Q: The target is a DUF427 domain-containing protein from Alphaproteobacteria: MAEAIWNGVTLAEADTIAHVEGNIYFPIDAVNWDYLRHSRDFPITFCHWKGFASYFDVIVAGKKNIGAAWHYEEPYEEASLIKDHIAFWKGVEIKNAPQKGRGVVEPSPSHRGNKSGWEALCWLIRHSKGSTLDANEIFKNTEITEAEFDLAWDMPDVQRYAKRYRWSVEKRTPLILKRSEGPPVEIF

The starting minibinder is: MSRRERRREIFERLFKKYDRLFEEYLESPNRDKSISEEVMGLIMLAMMFDDYRREVRRRERRR

Predicted structure:
Amino acid sequence: MAEAIWNGVTLAEADTIAHVEGNIYFPIDAVNWDYLRHSRDFPITFCHWKGFASYFDVIVAGKKNIGAAWHYEEPYEEASLIKDHIAFWKGVEIKNAPQKGRGVVEPSPSHRGNKSGWEALCWLIRHSKGSTLDANEIFKNTEITEAEFDLAWDMPDVQRYAKRYRWSVEKRTPLILKRSEGPPVEIF
Amino acid sequence: MSRRERRREIFERLFKKYDRLFEEYLESPNRDKSISEEVMGLIMLAMMFDDYRREVRRRERRR
């Protein structure tokens, strides 16, 4: 029986688990929800073939492990086996997990097609051949407004982030962002 | 404090929060390695702006 353990307590225990990308996923029925709550601090994250992950805090004896568990509430078809399953990280120990549990899904990467807006943005940016993005490509896919962008762009912390990832404003009317080649840089 | 100054303070706080948590995510076993750090950074900014809009609306409503 597989177990997930943190700070001396068993968070989940199951005979059958799903094994995807080296992660052990426990059925939600196998989870002790006294120790988990939806995280208000760890952001939702995106996977191009699994969908959007939401995170849970693990709380044991007043000690909190922020975002130490995740699930895909509405996974894409290729990842349907992990629907209603919870996975753990950040020091949560997994014991007795079978190496060949319930199915492993390793589908081919999906094309843009009828994917979500976030997935479409990730696909577009990853496959872009150019070093520029115009306002329509960015704001349509992210749903932010140009005014909100203008408010934020000149702030020092945003500029530091943009420089780290090599993005700069080429033009303001119309808005065009430009990315220089190279790996992320460290800015002090 | 002006409305502009209050909005900037909210944005600065949220940006620091998301930047810290994004660094944790880059070490996550749930990380989508087919997406570059640059693309994930843009996605994080979009999510932070959504959180920003919600907080601004909340603070600027009186009901």

All structures and changes in binding here are predictions, not measurements.

For the first round, should the binder edits V39->T/M44->F be avoided?

A: No, they boost predicted binding, and this variant becomes the current lead. Binder M44 has no stable partner, whereas F44 rests against target P43 and T45 in a shifted pose. T39 gives up the valine's contact with target C122. The aromatic ring plausibly adds useful packing, but the edits come together, so neither can take the credit alone.

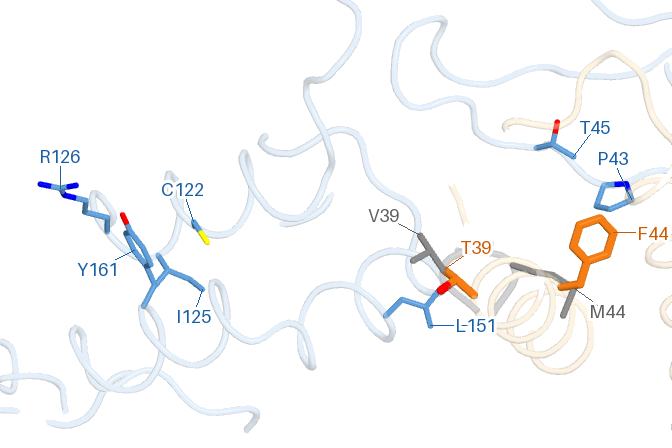
M44->F and V39->T near target P43, T45 and C122, with old side chains gray, new ones orange and target residues blue. In every panel, a dashed line is a polar contact in that particular model; some don't hold up in repeat predictions, and the text doesn't count them.

Q: Should S34->D/T39->V go into affinity maturation?

A: No; the pair is predicted to undermine binding severely. In the current lead, S34 hydrogen-bonds to target H48, while T39 has no lasting contact. The variant cannot be placed reliably on the target, so it is unclear whether the added charge, the restored valine or their combination is responsible.

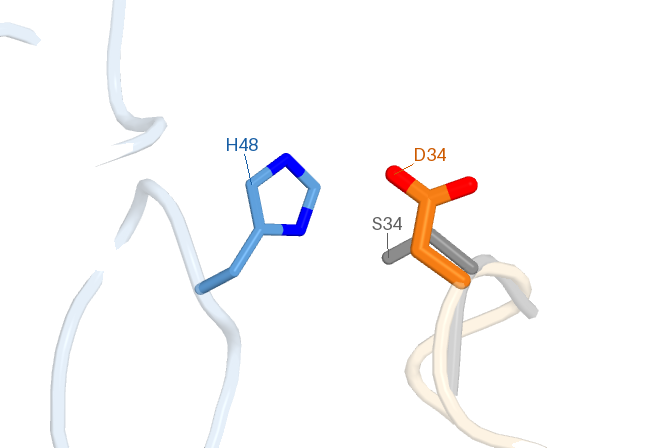
S34->D beside target H48, with the variant overlaid on the earlier pose.

Q: Is the E24->V/N30->M variant a poorer binder than the current lead?

A: Yes, a far poorer one in the predictions, with no dependable bound arrangement. Binder E24 forms a salt bridge with target K90, and binder N30 hydrogen-bonds to target Y55, W70 and Y72. Hydrophobic replacements cannot reproduce that polar chemistry, so either loss could matter.

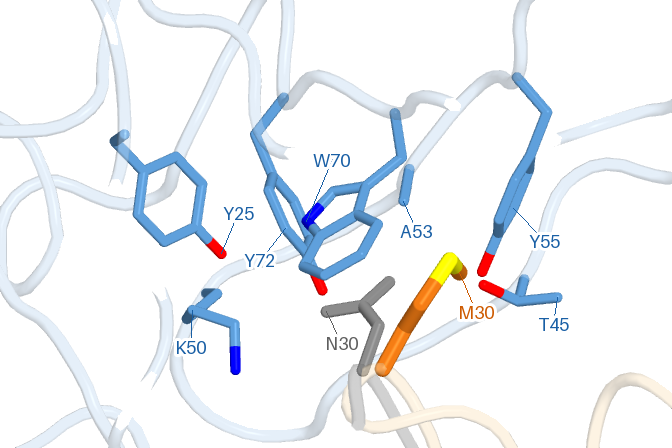
N30->M among target Y55, W70 and Y72, with the variant overlaid on the earlier pose.

Q: Should E27->R/N30->S be avoided?

A: Yes, computed binding drops sharply, and no convincing pose emerges. Binder E27 only grazes target W89, while binder N30 both hydrogen-bonds to and lies against target W70 and Y72. Serine is polar but may be too short to do the same, although the charge reversal at 27 could also contribute.

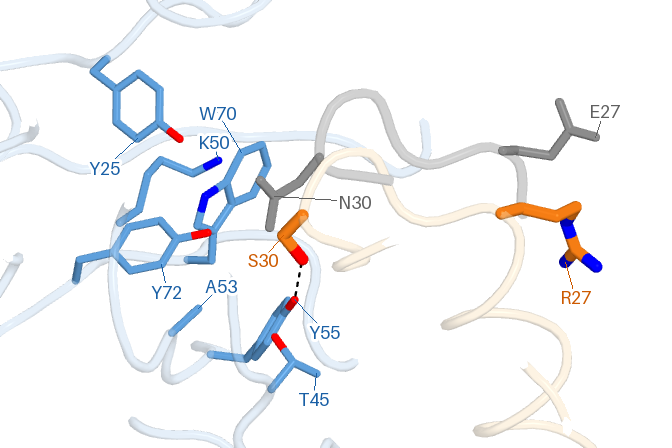
N30->S and E27->R, with target Y55, W70 and Y72.

Q: Does L21->Y belong in affinity maturation?

A: Yes; it is predicted to strengthen binding and joins the current lead. Binder L21 touches target F42 and P43. Tyrosine keeps both and also reaches target D41 and I66, suggesting that a broad ring with a polar tip covers this partly hydrophobic patch better. The gain comes despite a shift in pose that costs binder K17 its salt bridge to target D41, and binder M47 its contact with target P43.

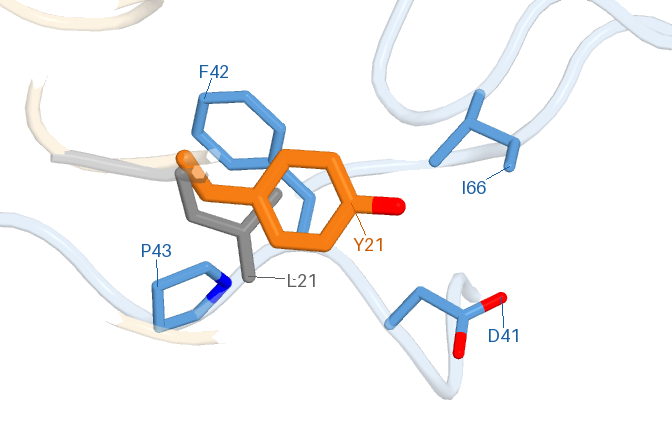
L21->Y against target D41, F42, P43 and I66, with the old binder overlaid on the new pose.

Q: Does P29->Q make a poorer binder than the current lead?

A: Yes, it is expected to be much poorer. Both residues make a backbone hydrogen bond to target N23 and touch target W89, but glutamine loses the contact with target W70 and the binder moves. Proline probably contributes both a snug fit against the tryptophans and a stiffer loop.

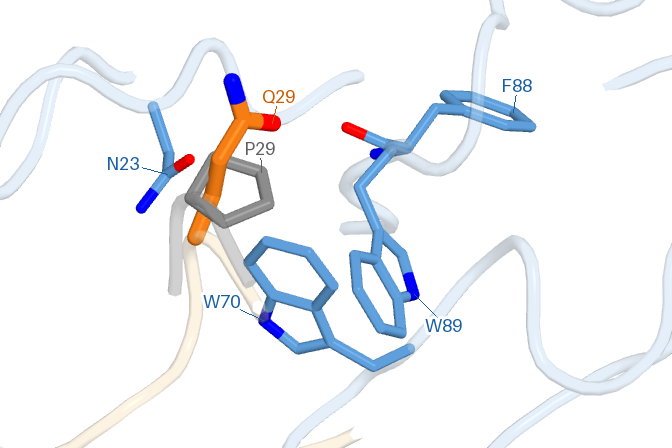
P29->Q near target N23, W70 and W89.

Q: Should F15->V be avoided?

A: Not necessarily; it is neutral in the predictions, and the current lead stands. Binder F15 lies against target D157, V158 and Y161, while valine finds no regular partner in the altered pose. That packing therefore seems dispensable.

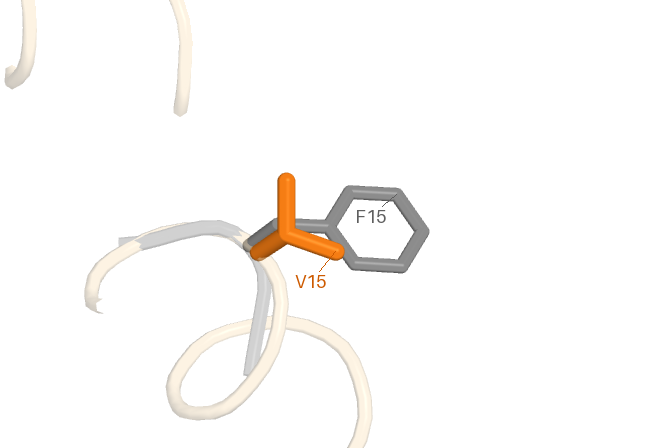
F15->V, with the old binder overlaid on the new pose and no target residue close enough to draw.

Q: Should F15->Y/I35->M go into affinity maturation?

A: No; the pair seems to weaken modelled binding. As the pose changes, binder Y15 loses the phenylalanine's contacts. Binder M35 keeps the isoleucine's contact with target F46 and adds target H48, and binder I43 also reaches that phenylalanine. These contacts do not readily explain the decline, particularly as the packing at 15 looks dispensable.

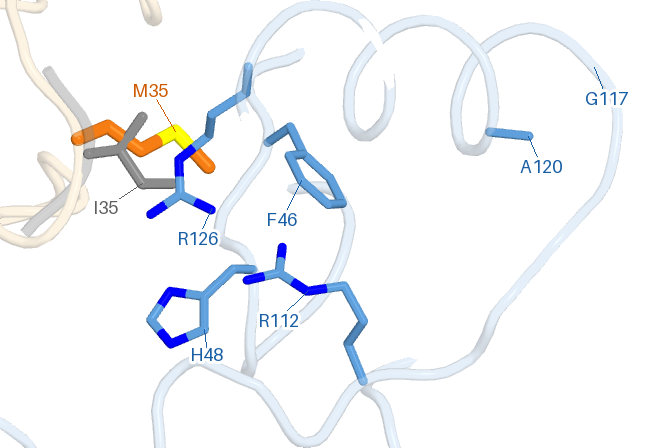
I35->M beside target F46 and H48.

Q: Is the Y25->Q variant a poorer binder than the current lead?

A: Yes, it is predicted to be poorer. Both side chains touch target T45, though the binder repositions. The unchanged partner leaves the cause uncertain, but a rigid ring may support this part of the interface better than a flexible amide.

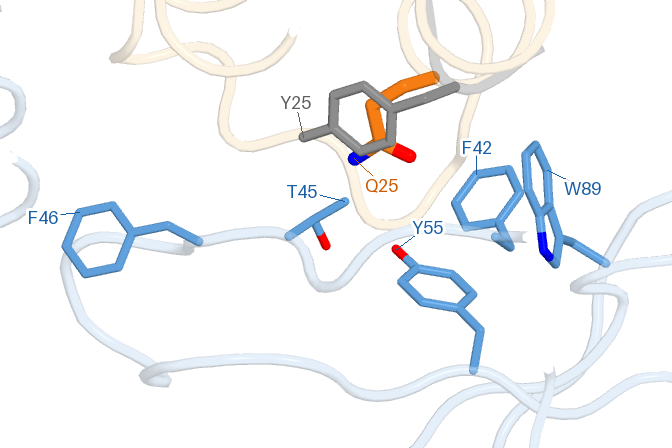
Y25->Q near target F42, T45 and Y55.

Q: Is F15->T/E23->I a pair to avoid?

A: Not necessarily; computed binding is about the same, and the current lead is retained. The pose moves, binder position 15 again loses its packing, and the salt bridge from binder E23 to target R164 disappears. Apparently neither interaction is essential.

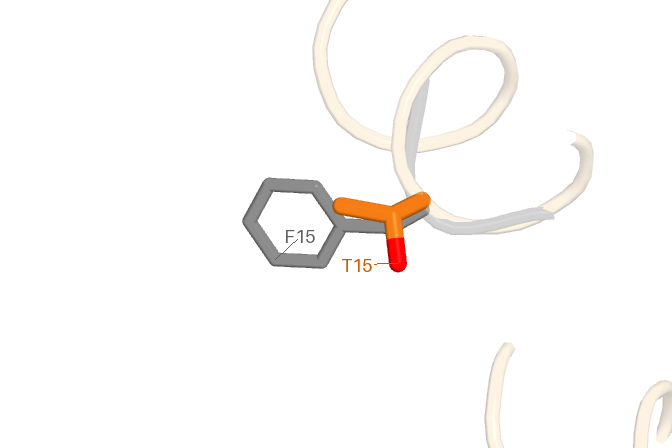
F15->T, with the old binder overlaid on the new pose and no target residue near enough to show.

Q: Should I43->M/M47->Q go into affinity maturation?

A: Yes; predicted binding improves, and both edits enter the current lead. Binder I43 touches target L121, whereas M43, in a new pose, nestles among target I44, T45, F46, F52 and L151. Binder Q47 keeps the old methionine's contact with target I44, hydrogen-bonds to its backbone and reaches target P43. Binder K17 also regains its salt bridge to target D41, and binder M40 meets target T45. A flexible hydrophobic chain and an amide plausibly suit this mix of nonpolar surface and accessible backbone, though their separate effects are unknown.

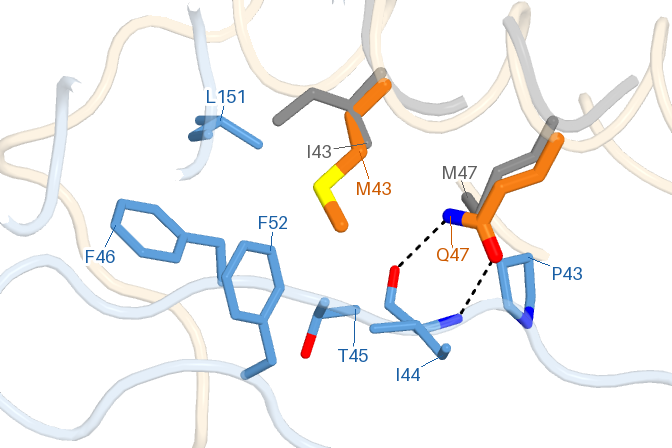
I43->M and M47->Q near target P43, I44, F46 and F52, with the old binder overlaid on the new pose.

Q: Is the P29->H/D32->Y variant a poorer binder than the current lead?

A: Yes, far poorer by prediction, and it has no trustworthy pose. It replaces both the proline that fits against target W70 and W89 and the aspartate that touches target C47 and hydrogen-bonds to the side chain and backbone of target H48. Bulky rings may disrupt this loop's fit at either position.

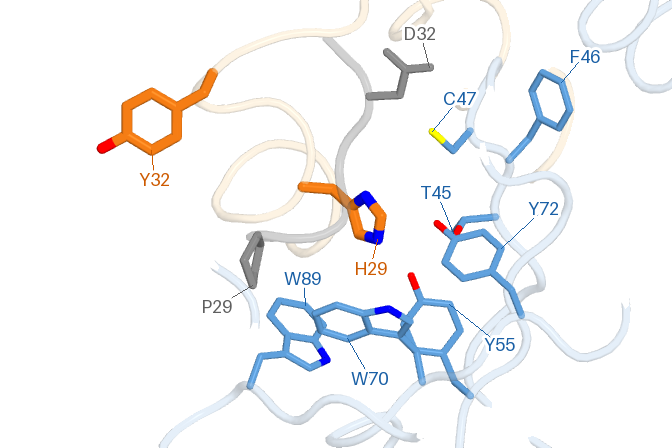
D32->Y and P29->H near target C47, W70 and W89, with the variant overlaid on the earlier pose.

Q: Should S34->D/M43->N be avoided?

A: Not necessarily; the pair is predicted to be neutral, and is not carried forward. Binder D34 still touches target H48, without the serine's hydrogen bond. Binder N43 trades the methionine's broad packing for a hydrogen bond to the backbone of target I44. It retains target F46, which binder M40 now touches too. The new contacts may offset the lost ones, and D34 appears tolerable here despite its earlier showing alongside V39.

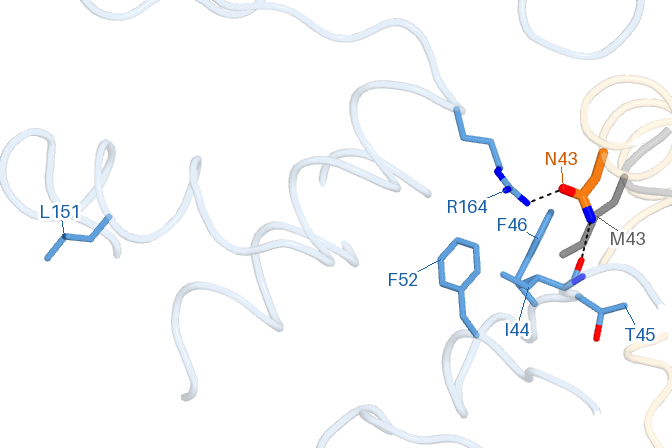
M43->N near target I44, F46 and F52.

Q: Do E24->Q/L42->V belong in affinity maturation?

A: They are optional; modelled binding seems unaffected, so the current lead stays. Binder Q24 replaces the salt bridge to target K90 with a hydrogen bond, and binder position 42 moves from target M155 to W118 as the pose adjusts. A neutral polar partner for that lysine may be enough.

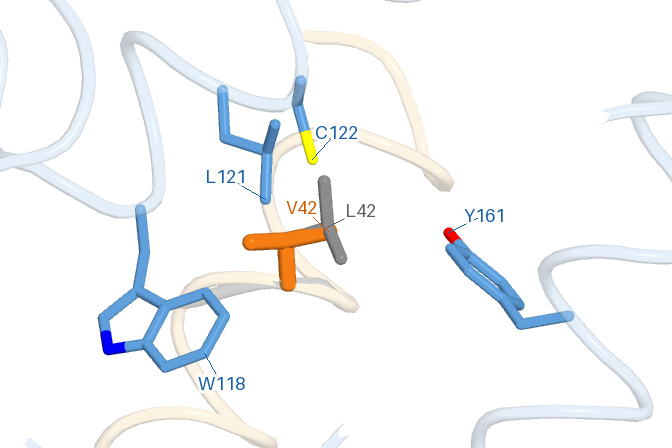
L42->V near target W118 and L121, with the old binder overlaid on the new pose.

Q: Does S36->F/T39->Q give a poorer binder than the current lead?

A: No, an equivalent one in the predictions, and it is not adopted. Neither residue at binder position 36 engages the target consistently. Binder Q39, unlike threonine, touches and hydrogen-bonds to target Y161 in a shifted pose. That bond may merely repay the cost of taking the amide out of water.

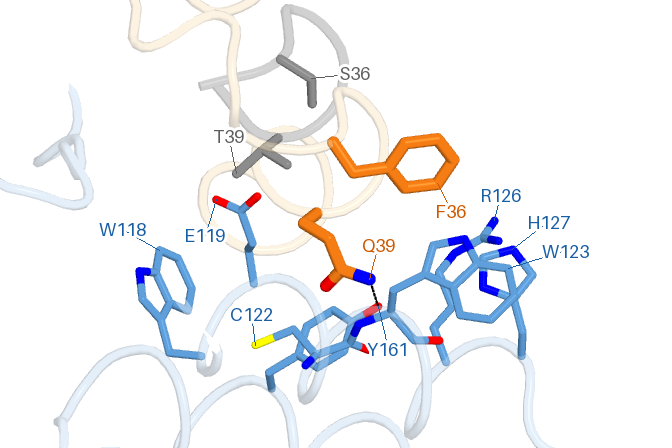
T39->Q and S36->F, with target W118, C122 and Y161.

Q: Should I35->D/T39->V be avoided?

A: Yes, predicted binding drops. Binder I35 sits against target F46, which aspartate only brushes, and neither residue at 39 holds a contact. The binder also shifts, separating its M40 from target T45. Putting a charge beside a hydrophobic ring is a likely cost, though this round does not isolate it.

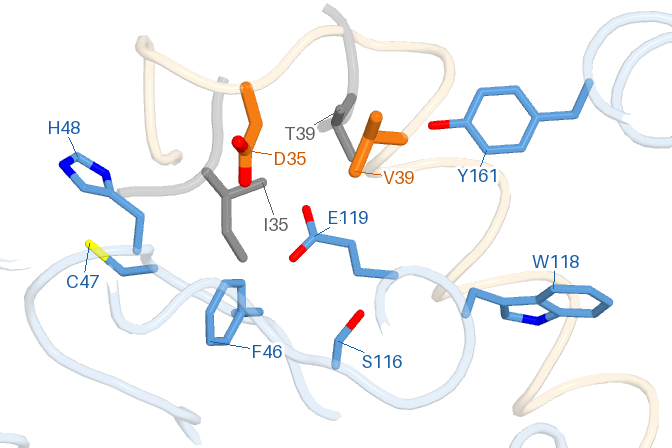
I35->D and T39->V, with target F46, H48 and W118.

Q: Should S28->T/N30->R go into affinity maturation?

A: No; the pair is expected to weaken binding greatly. Binder T28 keeps the serine's contact with target W89, but R30 loses the asparagine's bonds to target Y55, W70 and Y72. In the changed pose, binder P29 also lets go of target N23, W70 and W89. Arginine may be too large for the site and displace its neighbor.

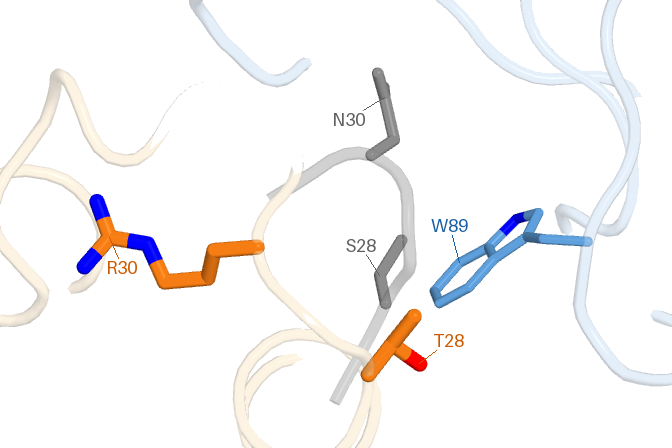
N30->R and S28->T near target W89, with the old binder overlaid on the new pose.

Q: Is the D32->S/Q47->T variant a poorer binder than the current lead?

A: Yes, computed binding is far weaker. Binder S32 retains target C47 but loses the aspartate's hydrogen bonds to target H48. Binder T47 retains target P43 but loses target I44, including the backbone bond. The pose moves, and binder M40 leaves target T45. Both replacements may be too short to reach the old polar partners.

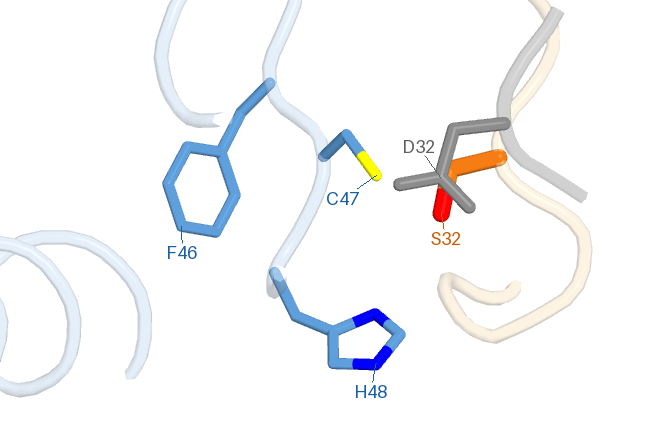
D32->S beside target F46, C47 and H48.

Q: Which design is best overall?

A: The current lead, carrying L21->Y/V39->T/I43->M/M44->F/M47->Q. It is predicted to bind far better than the starting design, with a confidently modelled interface.

Its sequence is: MSRRERRREIFERLFKKYDRYFEEYLESPNRDKSISEETMGLMFLAQMFDDYRREVRRRERRR

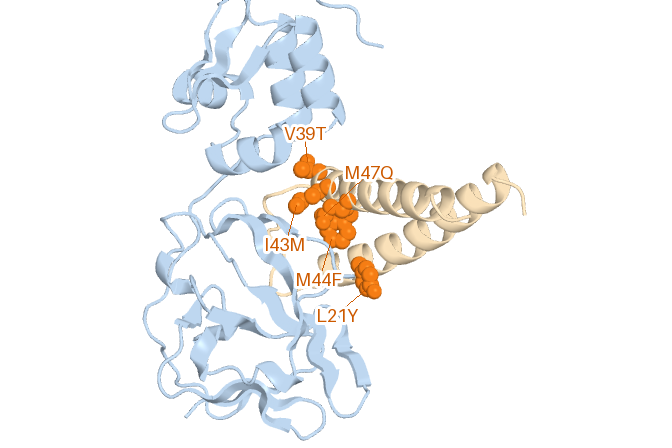
The final complex, with the target pale blue, the binder pale orange and side chains that differ from the start as orange spheres.

Q: What does this target want from a binder?

A: The predictions favor preserving the binder's loop: P29 against target W70 and W89, the N30 amide bonded to target Y55, W70 and Y72, and the D32 carboxylate at target H48. Every variant altering one of these fares far worse, although only the proline is changed alone.

They also favor covering the target stretch from D41 to F46. That means aromatic rings at binder positions 21, 25 and probably 44, isoleucine at 35, and methionine at 43 paired with a glutamine at 47 that reaches the target backbone. Asparagine at 43 appears tolerable too.

Binder positions 15, 23, 36 and 42 look more forgiving, and glutamine can apparently serve at 24. The predictions argue against resizing the key loop residues, replacing the ring at 25 with an amide or putting an acid at 35, and against assuming that an extra contact alone means tighter binding.